# Mutations at an antibody interface with a DUF3151 protein

A tryptophan in a loop is the most distinctive residue of this site on a DUF3151 domain-containing protein from Actinomycetes. The binder is an antibody Fv, with heavy (HC) and light (LC) variable domains. All structures and outcomes here are computed predictions and may not reflect real binding.

Target sequence: MEKKDLLAPPPVKLPEEPDLTAATPEDAAIAHPASPTVWAELAELALERHDAPTVAYAYARTGYHRGLDMLRKNGWKGWGPVPFSHEPNRGVLRAIAALAKAAHLIGEEDEYERLTTMLVDADPSVAEELLR

Starting design: VH: QVQLEQSGAEVKKPGSSVKVSCKASGPNATEHWISWVRQAPGQGLEWMGRIFPSVSYANYAQKFQGRVTFTADKSTATSYMELRSLKSEDTAVYYCARDSGGGGPIVLIVWGLGTTVTVSS VL: DIVMTQSPLSLPVIPGEPASISCRSSQSVLNDYGFNMLDWYLQKPGQSPQLLIYLASDRFSGVPDRFSGSGSGTDFTLTISRVEAEDVGVYYCLQRLGHKAYTFGGGTKLEIK

Co-folded model of the target and the binder:
Amino acid sequence: MEKKDLLAPPPVKLPEEPDLTAATPEDAAIAHPASPTVWAELAELALERHDAPTVAYAYARTGYHRGLDMLRKNGWKGWGPVPFSHEPNRGVLRAIAALAKAAHLIGEEDEYERLTTMLVDADPSVAEELLR
Amino acid sequence: QVQLEQSGAEVKKPGSSVKVSCKASGPNATEHWISWVRQAPGQGLEWMGRIFPSVSYANYAQKFQGRVTFTADKSTATSYMELRSLKSEDTAVYYCARDSGGGGPIVLIVWGLGTTVTVSS
Amino acid sequence: DIVMTQSPLSLPVIPGEPASISCRSSQSVLNDYGFNMLDWYLQKPGQSPQLLIYLASDRFSGVPDRFSGSGSGTDFTLTISRVEAEDVGVYYCLQRLGHKAYTFGGGTKLEIK
Repeated sequence: MEKKDLLAPPPVKLPEEPDLTAATPEDAAIAHPASPTVWAELAELALERHDAPTVAYAYARTGYHRGLDMLRKNGWKGWGPVPFSHEPNRGVLRAIAALAKAAHLIGEEDEYERLTTMLVDADPSVAEELLR
Repeated sequence: QVQLEQSGAEVKKPGSSVKVSCKASGPNATEHWISWVRQAPGQGLEWMGRIFPSVSYANYAQKFQGRVTFTADKSTATSYMELRSLKSEDTAVYYCARDSGGGGPIVLIVWGLGTTVTVSS
Repeated sequence: DIVMTQSPLSLPVIPGEPASISCRSSQSVLNDYGFNMLDWYLQKPGQSPQLLIYLASDRFSGVPDRFSGSGSGTDFTLTISRVEAEDVGVYYCLQRLGHKAYTFGGGTKLEIK
């Protein structure tokens, strides 16, 4: 591995997801439970609606693990860029951000810091926006 | 090549503060973490924390939480470490180092030359 | 924080002879992806630290092949097969598991007898 690659690992580019269209976000998650995007959507809606923070947390945690599974299957070794500009990567980044926000709401500050750091490592350009 | 230029030596009195600068040069100078590491005379290396300059996001080692603040000016690619309420045991050389992230294959590969801070009455 | 313990503290060596430095962590530094998040640095007299070995066993670019790293989990070793005069300095291990604080070992001073 060249010195330059060690400092700037190649970006992870997830494969395109299937068509996630459904009557409701919950229906999309039932139809595509392995998609990090469907769970991130549910978590974001729960946060927007001010549902119980544990509801948002559960959805975001599911999307987080589904997203990390996909990253690992696609060459991610726990490091390197995961650019938001690559549309198929957006689901996992949204899930990480939603989980960070839900963790903060329940007072899990070490987890909030862990997830915020992960997001900055993955794509610093969208970290602030996604955590808003 | 990437280089880190640190500010000059400082002599401070107990109870005061010190602010050390670290200017990065080269491509993508603000798009990497900057770690701060100190070394008291005759002692080992001690990690203080890090900052991601372009978004000003910082992590602090527990020992320094509440006493140290990292800041950055992305227009000049300069990071700052401010240590408050100085004591004689804060006498050390303070290094900045480029850090590719804690989960990456390498960290702390490019180091500044260090800034000597002496705290004496 | 993960505590890193190095031994010996001081290591006098005859040039041309091997040297071995131990680093032990208070808990495993093996991450979820199978990497030991443990690096070795050398600080030569009057200089900033420089990276020698990353991920327990990989030599950084330009590091002579007489340096090798081994170990896993909690026990790690840096080996110099034939010590040369330019190898003098203080050797540090570093752990960087997860998002938490990095911690250095206390250092091992390598000296020529």

Numbering is sequential along each chain, and residues without an HC or LC prefix belong to the target. Initially, HC Pro105 and LC Phe35 lie against Trp79, while CDR-H3 covers Leu6 and Leu7. Along a target helix, HC Trp33, HC Phe52 and HC Tyr57 gather around Val120, and polar side chains meet Asp110 and Glu113. Each mutant is built on and compared with the incumbent, the best design so far.

## HC isoleucine 106 to valine

With HC isoleucine 106 changed to valine, predicted binding holds steady. The shorter CDR-H3 side chain keeps Leu6 but no longer reaches Leu7, and LC Tyr33 loses Trp76. Neither loss appears costly, but a tie leaves the incumbent in place.

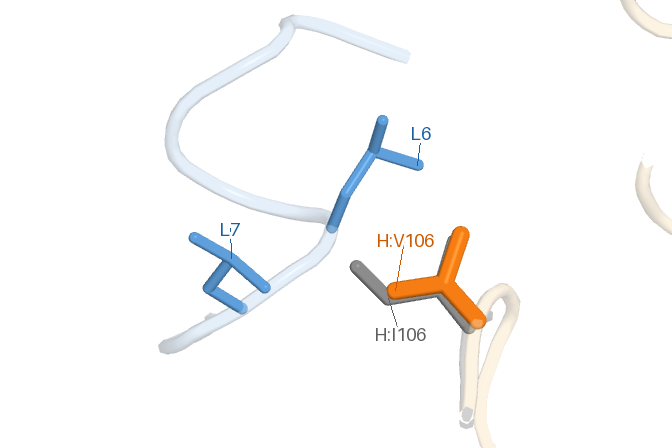
HC isoleucine 106 (gray) to valine (orange), with target Leu6 and Leu7 in blue. Dashes in these pictures mark polar contacts in a single prediction; the text goes by what most predictions agree on, which may be fewer bonds.

## LC histidine 99 to aspartate

When LC histidine 99 becomes aspartate, predicted binding weakens. The CDR-L3 histidine hydrogen-bonds to Asp110 and rests against Glu113 and Arg114. Aspartate trades these contacts for Thr117 and lies close to Asp121, where like charges probably repel. A new hydrogen bond from HC Asn59 to Thr117 does not compensate.

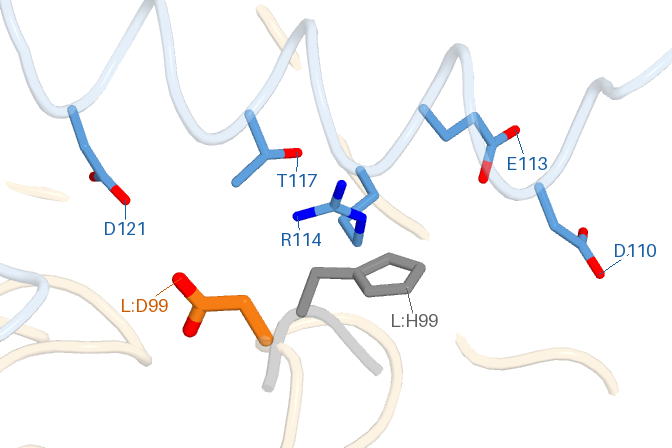
LC histidine 99 to aspartate, with Asp110, Glu113, Arg114, Thr117 and Asp121.

## HC valine 55 to tyrosine

Should HC valine 55 become tyrosine, recognition is expected to deteriorate sharply. This CDR-H2 position keeps Pro124 and adds Ser125, and LC His99 gains a bond to the Asp110 backbone. However, HC Tyr57 loses its packing and hydrogen bond with Thr117, and HC Asn59 releases Glu113. The bulky ring may unseat its loop from the helix.

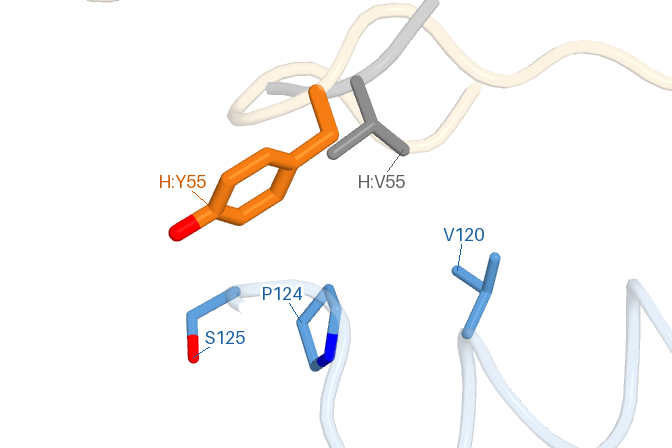
HC valine 55 to tyrosine, with Val120, Pro124 and Ser125.

## LC leucine 55 to lysine

With LC leucine 55 changed to lysine, modelled binding drops. The CDR-L2 leucine only grazes Trp79, and lysine finds no stable partner. Although HC Asn59 gains a hydrogen bond to Thr117, HC Ile106 loses Leu7 and LC His99 loses its bond to Asp110. An unpaired charge probably suits this hydrophobic neighbourhood poorly.

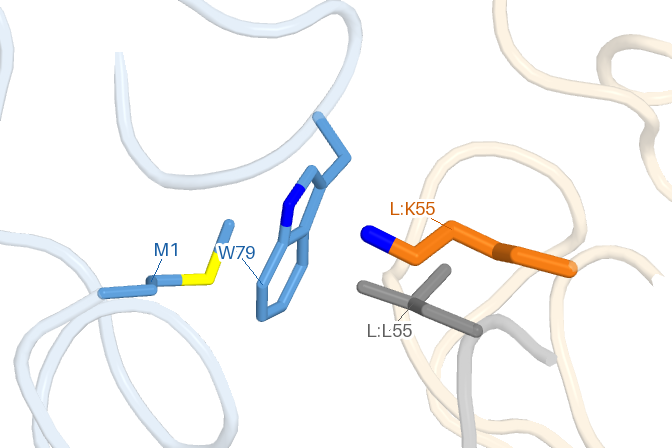
LC leucine 55 to lysine, with Met1 and Trp79.

## LC histidine 99 to leucine

When LC histidine 99 is mutated to leucine, computed binding is weakened. Leucine settles against Met118, abandoning Asp110, Glu113 and Arg114, while HC Asn59 switches its hydrogen bond from Glu113 to Thr117. A side chain unable to hydrogen-bond seems a poor match for this charged patch.

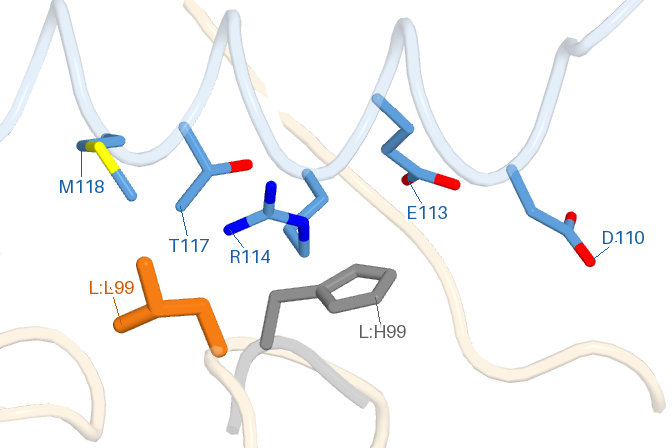
LC histidine 99 to leucine, with Asp110, Glu113, Arg114 and Met118.

## HC phenylalanine 52 to tyrosine

Should HC phenylalanine 52 become tyrosine, recognition is predicted to continue unaltered. Either CDR-H2 ring lies against Val120 and Pro124, and the added hydroxyl finds no target partner. The ring apparently does the work, and phenylalanine stays.

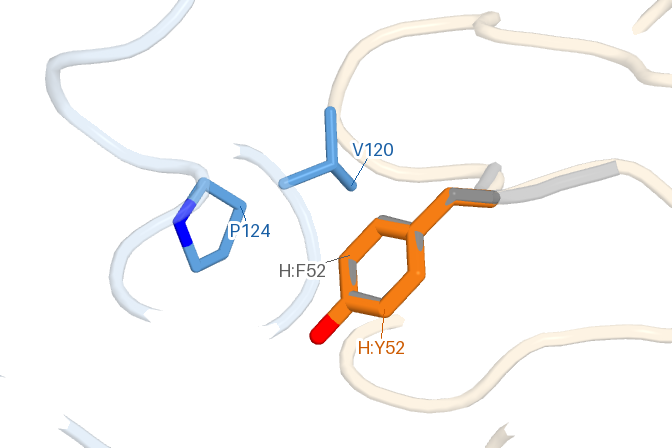
HC phenylalanine 52 to tyrosine, with Val120 and Pro124.

## HC asparagine 59 to arginine

With HC asparagine 59 changed to arginine, predicted binding drops steeply. The CDR-H2 hydrogen bond to Glu113 becomes a salt bridge, and LC His99 gains a bond to the Asp110 backbone. Yet HC Trp33 loses its hydrogen bond to Asp121, and LC Tyr33 loses Trp76. Accommodating the long side chain may cost more than the charge pair returns.

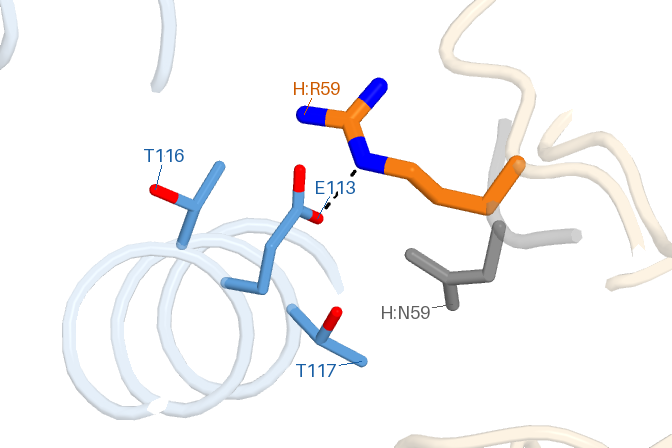
HC asparagine 59 to arginine, with Glu113, Thr116 and Thr117.

## HC glycine 101 to arginine

When HC glycine 101 becomes arginine, predicted binding improves, and this mutant becomes the incumbent. The glycine only brushes Asp121, whereas the arginine forms a backbone-to-backbone hydrogen bond with Leu7, and HC Gly102 forms another with Gly80. HC Val55 gains Val120 and LC Leu55 closes on Trp79, while LC Tyr54 loosens from Leu6.

Because the new hydrogen bonds involve the main chain, the benefit may come from reshaping CDR-H3 more than from charge. Replacing glycine restricts the conformations a loop can adopt.

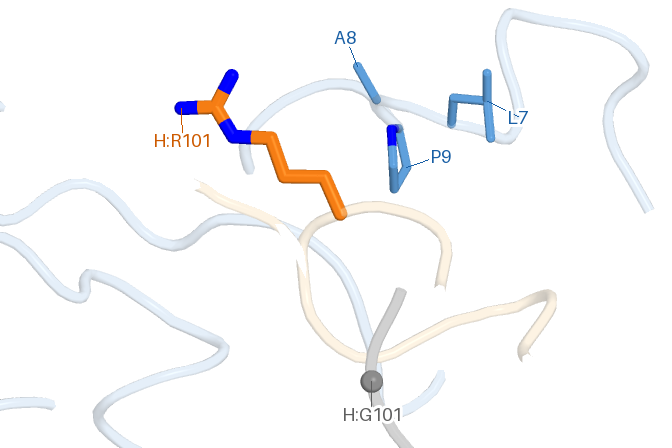
HC glycine 101 to arginine, with Leu7, Ala8 and Pro9, the old binder overlaid on the new pose.

## HC tyrosine 57 to histidine

Should HC tyrosine 57 become histidine, recognition is expected to stay much the same. In the new incumbent, this CDR-H2 tyrosine bonds to the Glu113 backbone and rests on Thr116 and Thr117. Histidine keeps Thr116, touches Val120 and hydrogen-bonds to Thr117. The two polar rings seem comparably useful, and tyrosine is retained.

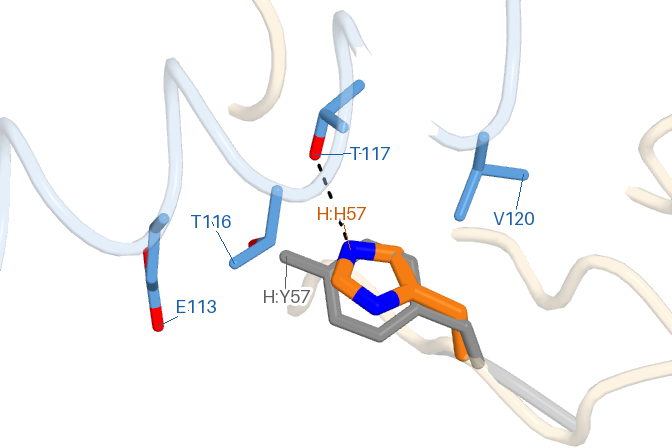
HC tyrosine 57 to histidine, with Glu113, Thr116, Thr117 and Val120.

## LC aspartate 32 to glutamate

With LC aspartate 32 changed to glutamate, modelled binding holds level. Both CDR-L1 acids merely skim Arg72, so the extra length yields no firm charge pair there. LC Lys100 gains a salt bridge to Glu113 without evident benefit, and the incumbent stands.

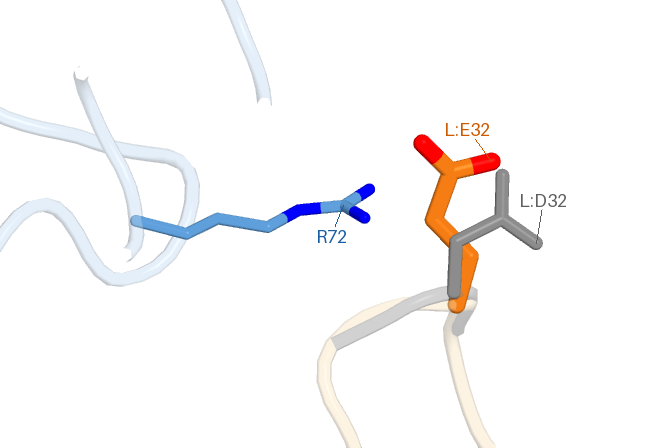
LC aspartate 32 to glutamate, with Arg72.

## HC proline 105 to leucine

When HC proline 105 is mutated to leucine, predicted binding weakens. Both residues lie against Trp79, so the contacts do not explain the loss. Proline's constrained backbone may help hold CDR-H3 in shape.

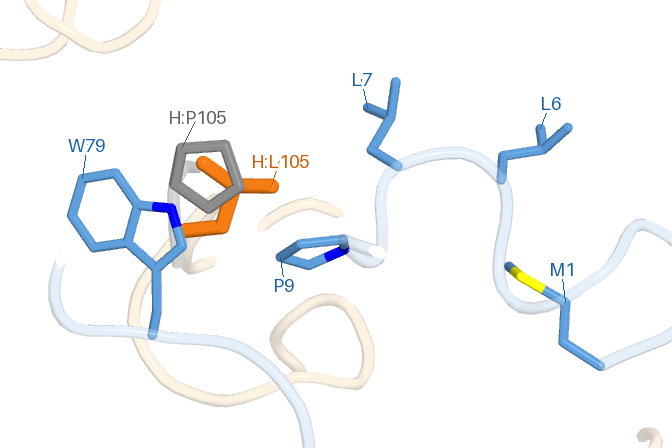
HC proline 105 to leucine, with Leu6, Leu7, Pro9 and Trp79.

## LC aspartate 58 to tyrosine

Should LC aspartate 58 become tyrosine, predicted recognition will scarcely change. The CDR-L2 aspartate has no lasting target contact, whereas tyrosine reaches Leu6, and LC Lys100 again pairs with Glu113. The added packing may be too peripheral to matter, and the mutation is not kept.

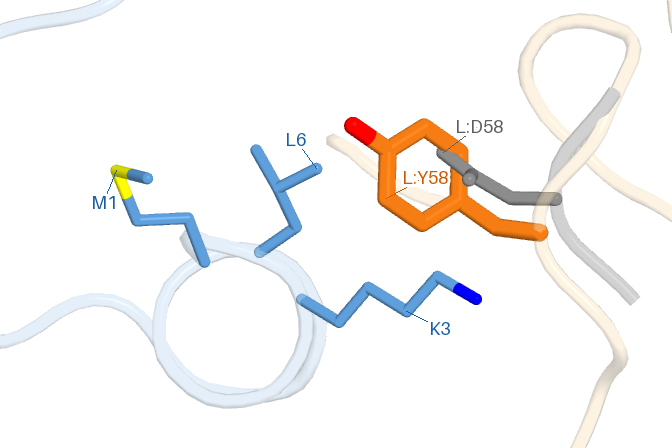
LC aspartate 58 to tyrosine, with Met1, Lys3 and Leu6.

## HC glycine 102 to threonine

With HC glycine 102 changed to threonine, computed binding holds steady. This CDR-H3 residue exchanges its backbone bond with Gly80 for backbone and side-chain bonds to Asp121. HC Arg101 gains packing with Gly80 and Pro81 and a bond to the Asp121 backbone. Meanwhile, LC Phe35 loses Lys77 and Trp79, and LC Leu55 also leaves Trp79. Gains and losses appear to cancel, and glycine stays.

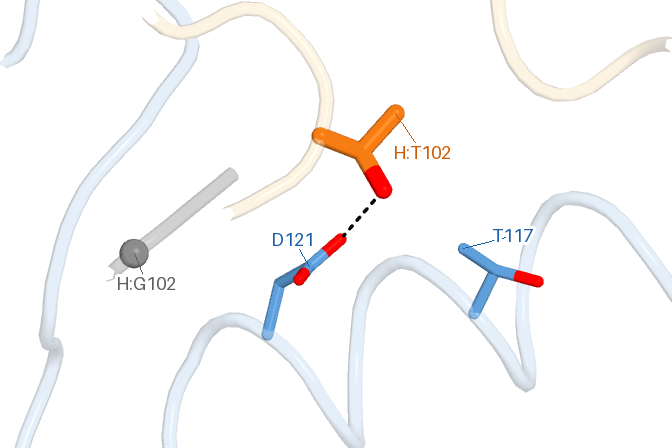
HC glycine 102 to threonine, with Thr117 and Asp121, the old binder overlaid on the new pose.

## LC tyrosine 33 to phenylalanine

When LC tyrosine 33 becomes phenylalanine, predicted binding is essentially unchanged. Both CDR-L1 rings nestle against Arg72, Trp76, Lys77 and Gly78, suggesting that the hydroxyl contributes little in this incumbent. Tyrosine remains.

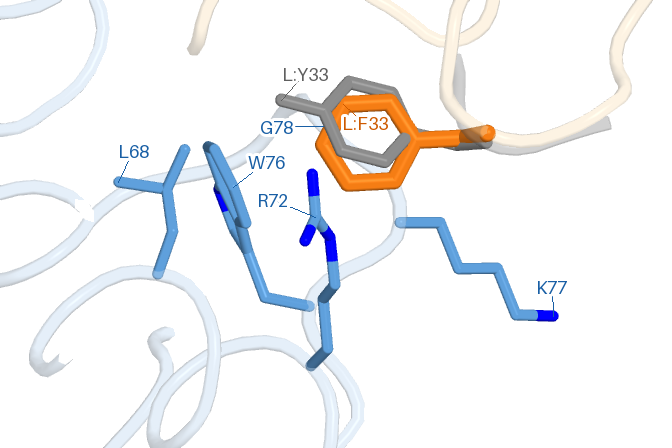
LC tyrosine 33 to phenylalanine, with Arg72, Trp76, Lys77 and Gly78.

## LC tyrosine 54 to isoleucine

Should LC tyrosine 54 become isoleucine, recognition is expected to continue unaltered. This framework tyrosine now only grazes Leu6, which isoleucine contacts more fully. In CDR-H3, HC Gly102 loses its bond to Gly80 while the HC Gly103 backbone gains one to Asp121. The exchange seems even and is not adopted.

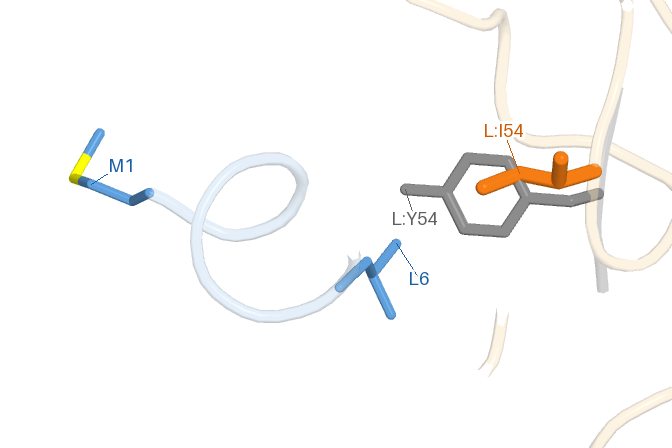
LC tyrosine 54 to isoleucine, with Met1 and Leu6.

## LC aspartate 58 to serine

With LC aspartate 58 changed to serine, modelled binding stays level. Neither residue engages the target consistently, and the salt bridge from LC Lys100 to Glu113 reappears without clear advantage. This CDR-L2 position appears tolerant, and aspartate stays.

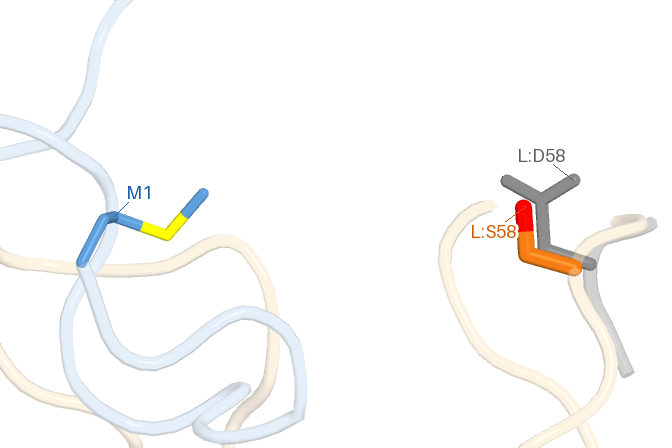
LC aspartate 58 to serine, with Met1.

## LC histidine 99 to tyrosine

When LC histidine 99 becomes tyrosine, predicted binding improves, and the mutant takes over as incumbent. Tyrosine preserves the packing that histidine now makes with Glu113, Arg114 and Thr117, adding hydrogen bonds to Glu113 and the Asp110 backbone. LC Lys100 moves its salt bridge from Asp110 to Glu113.

A ring that can donate a hydrogen bond plausibly suits this patch. Histidine offers one and tyrosine extends its reach, whereas aspartate and leucine, both tested in the starting design, offer neither ring nor donor.

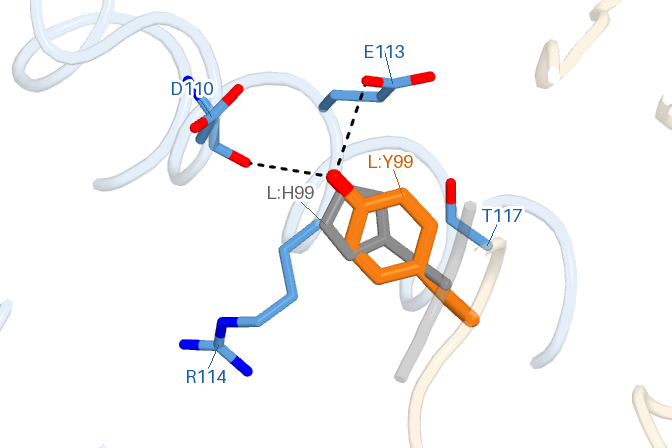
LC histidine 99 to tyrosine, with Asp110, Glu113, Arg114 and Thr117.

## HC glycine 101 to arginine with LC histidine 99 to tyrosine

The best design overall carries these two mutations. It is predicted to bind far better than the starting design, and its interface is modelled with confidence.

Final design: VH: QVQLEQSGAEVKKPGSSVKVSCKASGPNATEHWISWVRQAPGQGLEWMGRIFPSVSYANYAQKFQGRVTFTADKSTATSYMELRSLKSEDTAVYYCARDSRGGGPIVLIVWGLGTTVTVSS VL: DIVMTQSPLSLPVIPGEPASISCRSSQSVLNDYGFNMLDWYLQKPGQSPQLLIYLASDRFSGVPDRFSGSGSGTDFTLTISRVEAEDVGVYYCLQRLGYKAYTFGGGTKLEIK

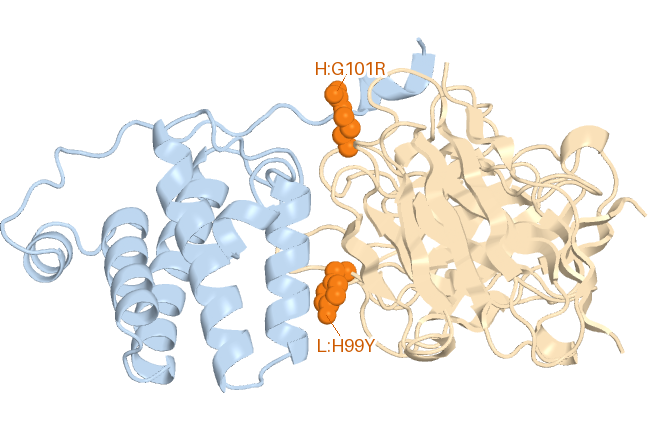
The whole final complex, with the target pale blue, the binder pale orange and the mutated side chains as orange spheres.

Along the target helix, the predictions favor aromatic packing reinforced by hydrogen bonds. HC Trp33, HC Phe52 and HC Tyr57 surround Val120, with alternative rings tolerated at the latter two positions, and LC Tyr99 supplies a ring and a donor beside Asp110 and Glu113. Compact residues are preferred nearby: hydrophobic HC Val55 against Pro124, and polar HC Asn59 at Glu113 and Thr117.

Around Trp79, the predictions favor nonpolar contact from HC Pro105, LC Phe35 and LC Leu55. A ring at LC position 33 covers the adjoining loop, and aliphatic HC Ile106 joins LC Phe60 on Leu7. Arginine is preferred to glycine at HC position 101, perhaps through loop shape: it has no steady target contact in the final model, yet the bond from HC Gly102 to Gly80 persists.

The predictions disfavor tyrosine at HC position 55 and arginine at HC position 59 most strongly, followed by aspartate or leucine at LC position 99, lysine at LC position 55 and leucine at HC position 105. On this target, a new contact seems a poor bargain when it disturbs the existing hydrogen bonds to the helix.